# Redesigning a nanobody against nicotinamide riboside kinase

The target is nicotinamide riboside kinase from Burkholderiales, possibly a single domain of it: MTPSLPAGCVIALVGAESTGKTELARAIAQRLQDRGTPTTLVSEYLREWCEREGRTPRPDEQQAIADEQTRRIAAAAASGVVVADTTALMTAVYSEQLFADTSLHEAALAAQRRYAITLLTALDLPWVADDMRDGPHARQPTDTLVRAALTGARLSYAVVHGSGGERLANAWNAINSIAGNEGRARASGSRSGSESKPVSWSWPCEKCSDPECEHKLFSDLIARRD

The binder starts as this nanobody: EVQLAESGGGLVEPGGSLRLSCAASGRTFSSYDVGWGRQAPGKQRELVATIFFMGSTKYVDSVKGRFTISRDNAKNTVYLQMNSLKPEDTAVYYCNARLPLGRSDEYESWGQGTQVTVSS

A model of the two together, with the target as the first chain:
């Protein structure tokens, strides 16, 4: 099934290093293009910056990098669907992790809120019993900070597990589930009563890629407003 | 501060392979850019491979495609896999860690080095 995504829709990938985010972003963009959706992949500017400059940005360089990431996403969105191999939120998270500087969060979260779909690449590390004292998230502070920022801002996201083709399938299922709420998107921009319920999203959280995920629980939290 | 200890150097034939390891001590290893420099006799030390804190890498042209840097933050270790070794790769190889501290300040640490000799 090919999701129906309007021009200007941004599918944003966030996640800790070495979680396969870049490969997944390329695979999603390629599949959208193969199925006739005009799609642009926007790469991580921080990666380009570090490779060009040969070093980690200093604290006073972080804001400009975050701004450039947001600008590139916005520019690409003018001509189609965007798959963003990360967003300014990751620059903000890294600045917090490295420098205890949270000054980038407000602008990064404001930009993140405008993106239609946020995918968090899971930690694809095996959970070994002798390292489970603090759990998998405790071993990756970046993942902890990304989840905290998204949750604290009440931003929806889906966690994508798996490897290779399975991971792409899980990401694709999450995208389809969110885009399948098109009947609910009709309620957000619709003038008619064809949608008889208020807008209510079934947020795929970890069901499609995590055997321990409770998709129904995440959906129930949203539906509790009724 | 971080302290760095290299291992894995040795004598190898041209075309051979070696894997260097660098064990780091200290907290916050995952926040550092880590790399490998080398110093051949009579030459200045040069960085040849870096892996940045968020996982991207940079190599000098002379080693691209032959050397691969990786890190294991759980073990506080950085590796350099060296394949298709050439006599010009002969040098003392040093582990390096860097962290910017401010506008003009930067923390940098080097290990004691490990000798790599490529000779028939």
């Amino acid at each position: 099934m090919t999701p129906s995504l309007p021009a200007g829709c941004v599918i944003a990938l966030v996640g800790a290093e070495s979680t396969g985010k870049t490969e997944l972003a390329r695979a999603i963009a390629q599949r959208l293009q193969d199925r006739g959706t005009p799609t642009t992949l926007v790469s991580e500017y921080l990666r380009e910056w570090c490779e060009r400059e040969g070093r980690t940005p200093r604290p006073d360089e972080q804001q400009a990098i975050a701004d450039e990431q947001t600008r590139r996403i916005a520019a690409a969105a003018a001509s189609g669907v965007v798959v963003a191999d990360t967003t300014a939120l990751m620059t903000a998270v890294y600045s917090e992790q490295l420098f205890a500087d949270t000054s980038l969060h407000e602008a990064a979260l404001a930009a993140q809120r405008r993106y239609a779909i946020t995918l968090l690449t899971a930690l694809d590390l095996p959970w070994v019993a002798d390292d489970m004292r603090d759990g998998p998230h405790a071993r990756q502070p970046t993942d902890t900070l990304v989840r905290a920022a998204l949750t604290g801002a009440r931003l929806s996201y889906a966690v994508v597990h798996g490897s290779g083709g399975e991971r792409l399938a899980n990401a694709w299922n999450a995208i389809n589930s969110i885009a399948g709420n098109e009947g609910r998107a009709r309620a957000s921009g619709s003038r008619s009563g064809s949608e008889s319920k208020p807008v209510s999203w079934s947020w795929p959280c970890e069901k499609c890629s995590d055997p321990e995920c409770e998709h129904k629980l995440f959906s129930d939290l949203i539906a509790r407003r009724d | 501060e971080v302290q760095l200890a290299e291992s894995g150097g040795g004598l190898v034939e041209p075309g051979g392979s070696l894997r260097l390891s660098c064990a780091a001590s200290g907290r916050t290893f995952s926040s550092y850019d880590v790399g490998w420099g080398r110093q051949a006799p009579g030459k200045q030390r040069e960085l040849v491979a870096t892996i940045f804190f968020m996982g991207s890498t940079k190599y000098v042209d002379s080693v691209k495609g032959r050397f691969t840097i990786s890190r294991d933050n759980a073990k506080n270790t950085v590796y350099l896999q060296m394949n298709s070794l050439k006599p010009e790769d002969t040098a003392v190889y040093y582990c390096n860690a860097r962290l910017p501290l401010g506008r003009s300040d930067e923390y940098e640490s080097w290990g004691q080095g490990t000798q790599v000799t490529v000779s028939s």

Every structure here is modeled, and every verdict on binding is a prediction from those models, not a measurement. Residues are numbered sequentially along each chain, not by an antibody scheme.

The site on the target combines a helical stretch (L46, R47, C50, E51), the loop from G54 to R58, and a largely hydrophobic helical patch (Y94, L98, F99). The nanobody's CDR2 loop sets F52, F53 and M54 against this surface. Its D33, in CDR1, and R98, in CDR3, hydrogen-bond to the target loop, while its K58 bonds to the backbone of target E51.

1. What happens when S31D and P100G are made together? Binder S31, in CDR1, only grazes target L98, while P100, in CDR3, rests against target T56, R58 and F99. The variant scores far below the starting design. No reliable bound arrangement emerges, so there are no new contacts to inspect. Adding a charge near a leucine and removing a rigid proline ring could each be costly, but this pair cannot separate the two.

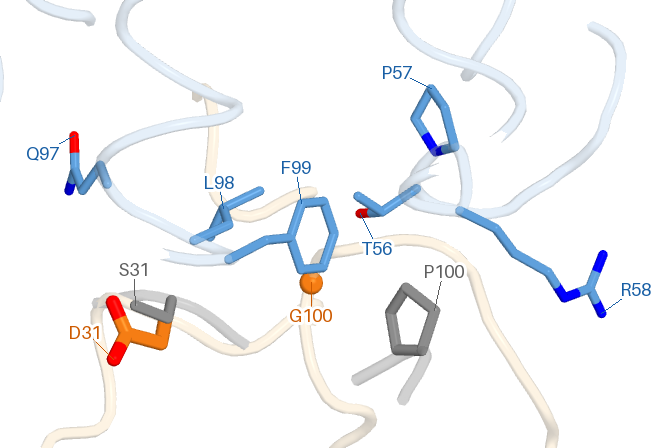
P100G and S31D are overlaid on the starting pose, with old side chains in gray, new ones in orange, and target residues including T56, R58, L98 and F99 in blue. The close-ups each come from a single predicted structure, whose polar contacts are dashed; the discussion ignores those that don't recur across predictions.

2. How does S31Y fare alongside G55A? Binder S31 sits at the edge of target L98, and G55, in CDR2, brushes target E17 and R47. Predicted binding is much weaker than at the start, and the nanobody cannot be placed with confidence. Tyrosine may be too bulky here, or the CDR2 turn may need a backbone shape that glycine adopts more easily than alanine.

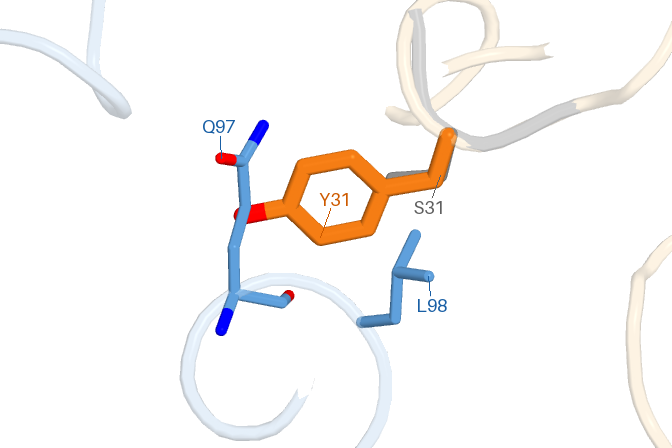
S31Y is overlaid on the starting pose beside target Q97 and L98.

3. What does S31D do alone? This time the only change is to the binder serine that skims target L98. The substitution is predicted to weaken binding sharply, leaving no dependable pose. It is therefore enough to cause a loss like the first variant's, though that does not clear P100G. A carboxylate may be poorly accommodated next to the hydrophobic patch, and both replacements tried are consistent with a preference for a small, neutral residue.

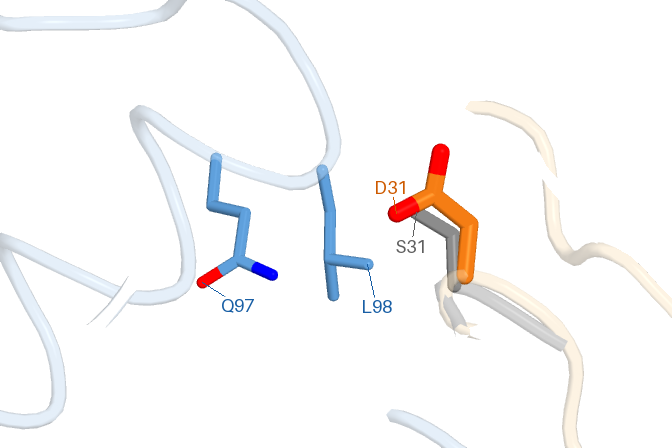
S31D appears on the starting pose with target Q97 and L98.

4. What comes of pairing G55A with R103H? Binder G55 lightly touches target E17 and R47, while the backbone of R103, in CDR3, hydrogen-bonds to target R58. This pair scores far below the start, and its position on the target is uncertain. Histidine could in principle keep a backbone bond, so that contact offers no clear explanation. G55A is a suspect, having appeared in two poor variants, but neither isolates it.

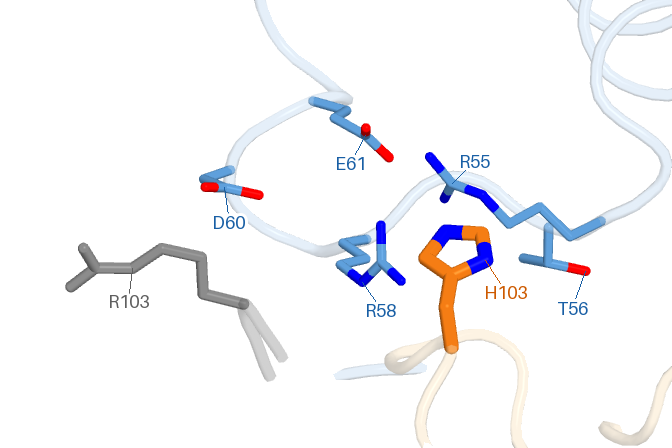
R103H is overlaid on the starting pose near target R55, R58, D60 and E61.

5. How does the design respond to S30L? Binder S30 lies in CDR1 and has no consistent contact with the target. The variant is predicted to bind far more weakly than the starting design, with no trustworthy pose. The contacts do not explain this. One possibility is that a larger, greasy side chain alters the shape of CDR1.

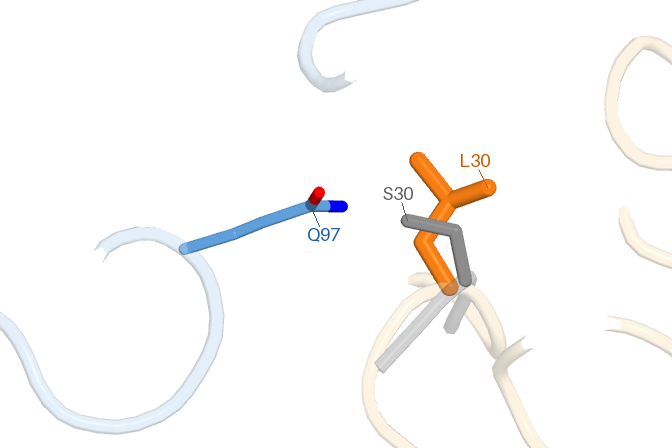
S30L is drawn on the starting pose with target Q97.

6. What if CDR3 takes L101G and G102S? Binder L101 makes no lasting contact with the target, and G102 just reaches target R58. The pair is predicted to strengthen binding, and both substitutions carry forward in the best design so far. G101 now lightly touches target T56 through P59 and F99, while S102 has no regular partner. Binder P100 trades its packing against target R58 for L98, and binder D33 loses its bond to the backbone of target T56. Moving the glycine one place earlier may let the loop settle more comfortably, though neither substitution can claim the gain alone.

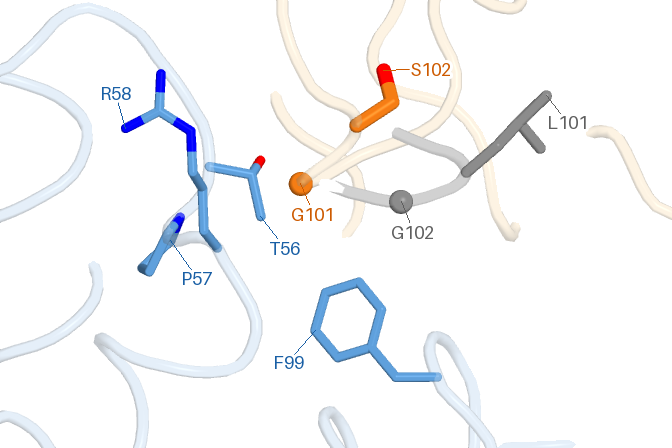
L101G and G102S are shown near target T56, P57, R58 and F99, with the old binder overlaid on the new pose.

7. What does P100G do in this revised loop? Binder P100 now lies against target T56 and L98. Replacing it drops the design far below the best so far in predicted binding, and no convincing complex forms in the model. Proline supplies a nonpolar ring and restrains the backbone. Glycine does neither, and beside G101 it probably leaves the loop too flexible.

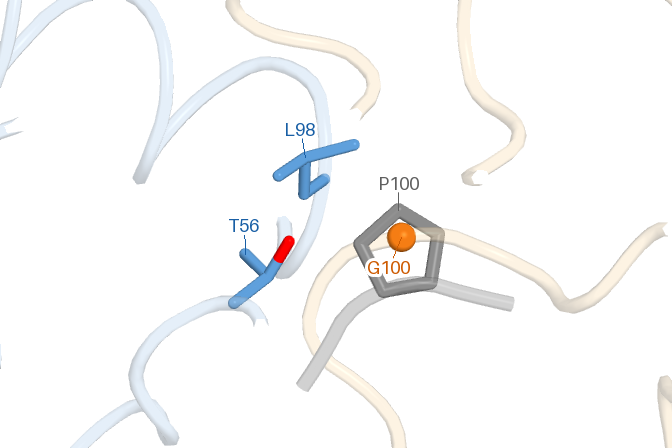
P100G is overlaid on the earlier pose beside target T56 and L98.

8. What is the effect of F53M with S56P in CDR2? Binder F53 nestles against target T56, Y94 and L98, and binder S56 meets target R47 and E51. The variant scores far below the best design so far and cannot be positioned reliably. Methionine lacks the flat aromatic face that seems to suit this patch, while proline removes a backbone NH and may distort the loop. Either could be responsible.

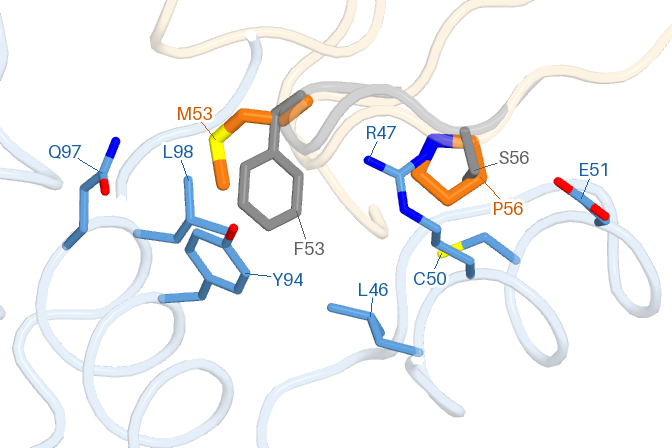
F53M and S56P appear on the earlier pose with target residues including R47, E51, Y94 and L98.

9. How about M54I with S56N? Binder M54 contacts target L46, R47, C50 and Y94, and its backbone hydrogen-bonds to R47. Binder S56 leans on target R47 and E51. This variant is predicted to bind more tightly and becomes the best design so far, with both substitutions kept. The pose shifts: I54 packs against target L46, R47 and Y94, and N56 hydrogen-bonds to target E51 and the R47 backbone. Binder F52 picks up target E51, F53 exchanges target T56 for Q97, and D33 regains its bond to the target backbone. The gain could come from the compact, branched isoleucine, the new polar bonds, or both.

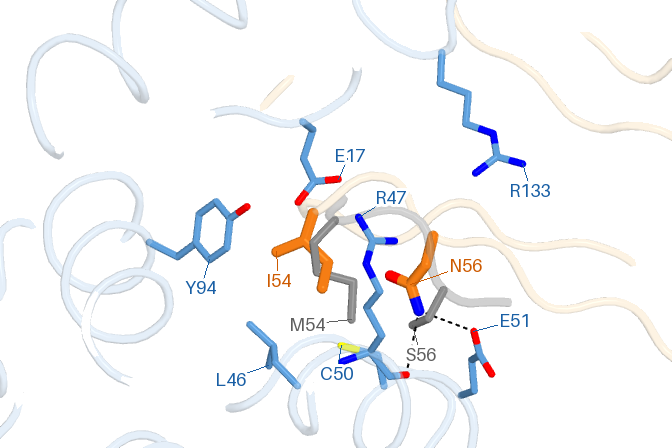
M54I and S56N are shown among target L46, R47, C50, E51 and Y94.

10. What follows from D33Q and N56E? Binder D33 hydrogen-bonds to both the side chain and backbone of target T56, while binder N56 bonds to target R47 and E51. Together the substitutions are predicted to weaken binding greatly, and the pose is unresolved. Glutamine may be too long to reproduce the aspartate's bonds, and glutamate would bring a negative charge close to target E51. Their separate costs are unknown.

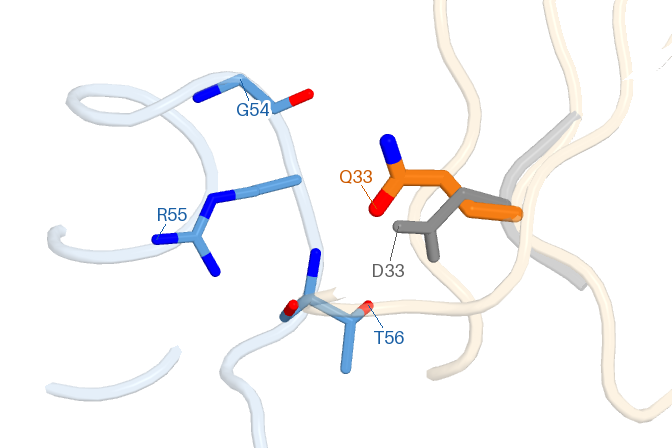
D33Q is overlaid on the earlier pose next to target G54, R55 and T56.

11. What happens when N56S restores the original serine? Binder N56 packs against target R47 and hydrogen-bonds to its backbone and to target E51. The variant scores about the same as the best design so far, which keeps N56. Serine touches both target residues without those bonds, while binder I54 gains target C50 and F52 loses target E51. The asparagine's bonds apparently add little, which points to M54I as the main source of the gain in variant 9.

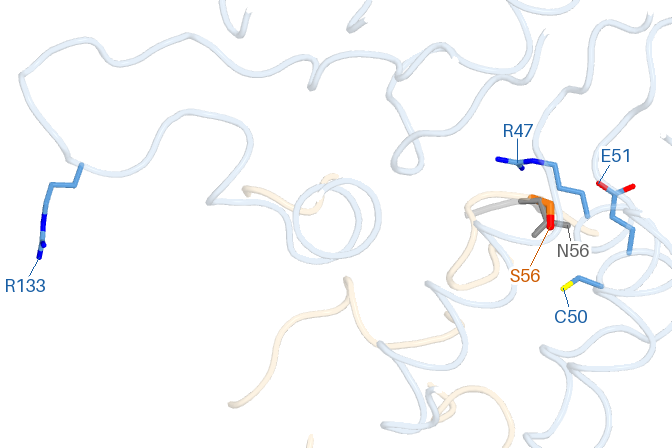
N56S is shown with target R47, C50, E51 and R133.

12. How do F52L and G55I change things? Binder F52 covers target C50, E51, G54 and R55, and binder G55 now has only a glancing contact with target R133. Predicted binding falls far below that of the best design so far. In a shifted pose, L52 keeps the ring's partners except E51. I55 presses against target R47 and C50, while binder I54 loses R47. The added bulk may displace its neighbor, or leucine may be a poor substitute for the ring. Either way, new contacts need not mean a better interface.

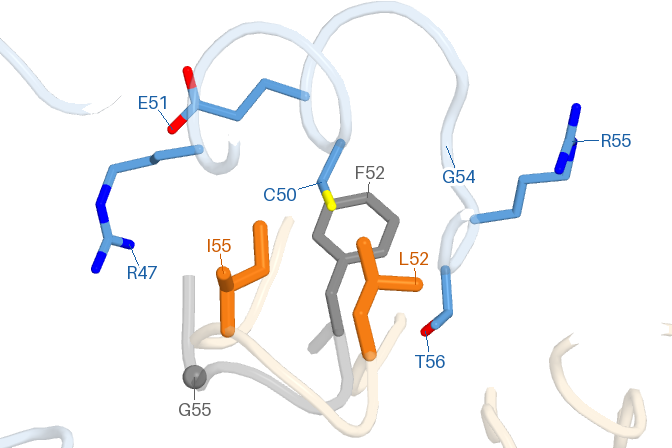
F52L and G55I are shown against target R47, C50, E51, G54 and R55.

13. Where does I54F with N56S lead? Binder I54 sits against target L46, R47 and Y94, and N56 bonds to target R47 and E51. The variant is predicted to bind much more weakly than the best design so far. F54 keeps target L46 and Y94, loses R47, and reaches C50, T56 and P57, while binder S56 touches target R47. Because N56S alone makes little difference, the phenylalanine is the likely cause. This spot accepts methionine and seems to prefer isoleucine, so a broad, rigid ring probably has an unsuitable shape despite being hydrophobic.

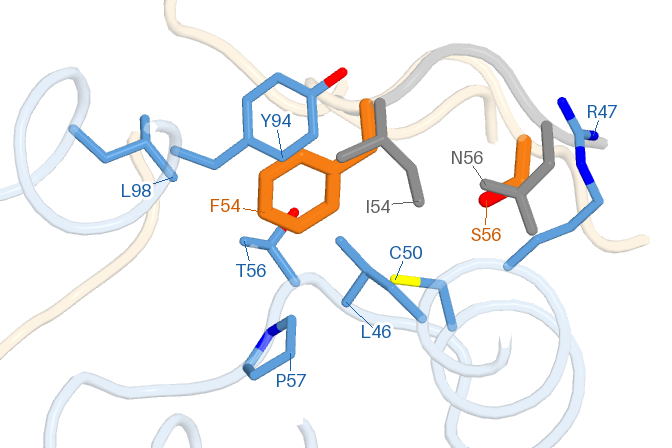
I54F and N56S appear among target L46, R47, C50, T56, P57 and Y94.

14. What do N56G and R103L do together? Binder N56 has its bonds to target R47 and E51. Binder R103 now forms a salt bridge with target D60 but also lies against the like-charged target R58. Predicted binding is essentially unchanged, and neither substitution is kept. G56 only brushes target R47 and E51, as L103 does target R55 and R58. Binder T57 and K58 gain hydrogen bonds to target E51 and R52 respectively, while D33 loses its bond to the target backbone. The new bonds and relief from charge repulsion may offset what is lost.

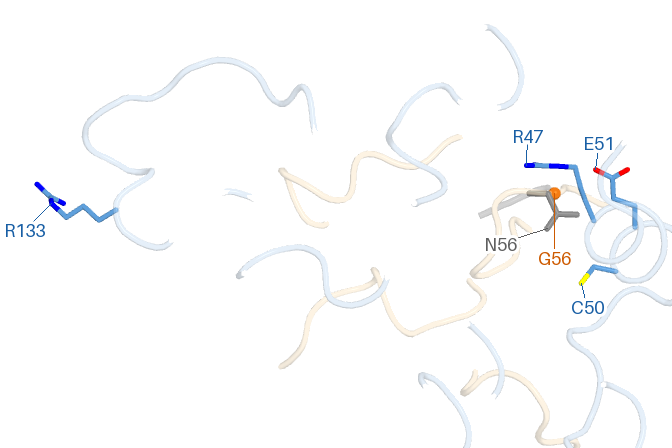
N56G is shown near target R47, C50, E51 and R133.

15. What does S104G do? Binder S104, in CDR3, has no persistent contact with the target. The variant scores above the best design so far, so the substitution is kept. G104 has no steady contact either, but neighboring R103 stops packing against target R58. Glycine may let the loop ease that meeting of positive charges, although they remain close and the contacts alone do not establish a cause.

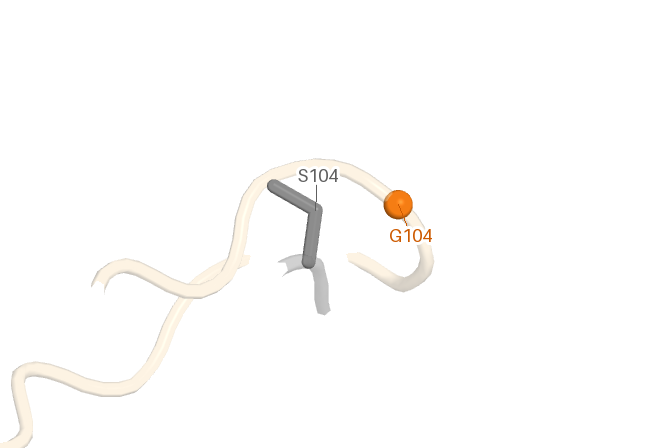
S104G is shown with the old binder overlaid on the new pose and no target residue near enough to draw.

The best design overall carries M54I, S56N, L101G, G102S and S104G. It is predicted to bind far more tightly than the start, with a confidently modeled interface.

Its sequence is: EVQLAESGGGLVEPGGSLRLSCAASGRTFSSYDVGWGRQAPGKQRELVATIFFIGNTKYVDSVKGRFTISRDNAKNTVYLQMNSLKPEDTAVYYCNARLPGSRGDEYESWGQGTQVTVSS

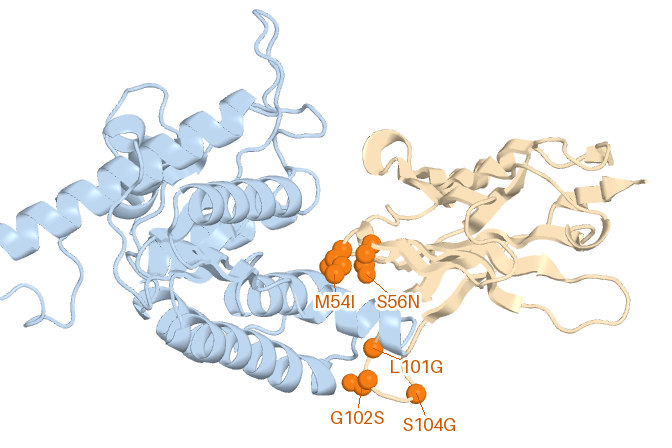
The final complex shows the target in pale blue and the binder in pale orange, with side chains that differ from the start as orange spheres.

For this target, the predictions favor a closely fitted hydrophobic center in CDR2. Binder F52 covers target C50, E51, G54 and R55; F53 meets target Y94, Q97 and L98; and I54 fits against target L46, R47 and Y94. Binder position 54 does best with a branched aliphatic side chain. Keeping the aromatic rings at 52 and 53 and the glycine at 55 looks prudent, though each is changed only in pairs. Position 56 is more forgiving, with serine and asparagine scoring alike.

Around that center, the favored binder hydrogen-bonds through D33 to target T56, through K58 to target E51 and through R98 to target G54, and its E106 forms a salt bridge with target R58. In CDR3, the predictions favor proline at 100, against target T56 and F99, together with the G101 and S102 pair and glycine at 104. They argue against leucine at binder position 30, aspartate at 31, phenylalanine at 54 and glycine at 100. Even the CDR1 serines, which hardly touch the target, appear best left small and neutral.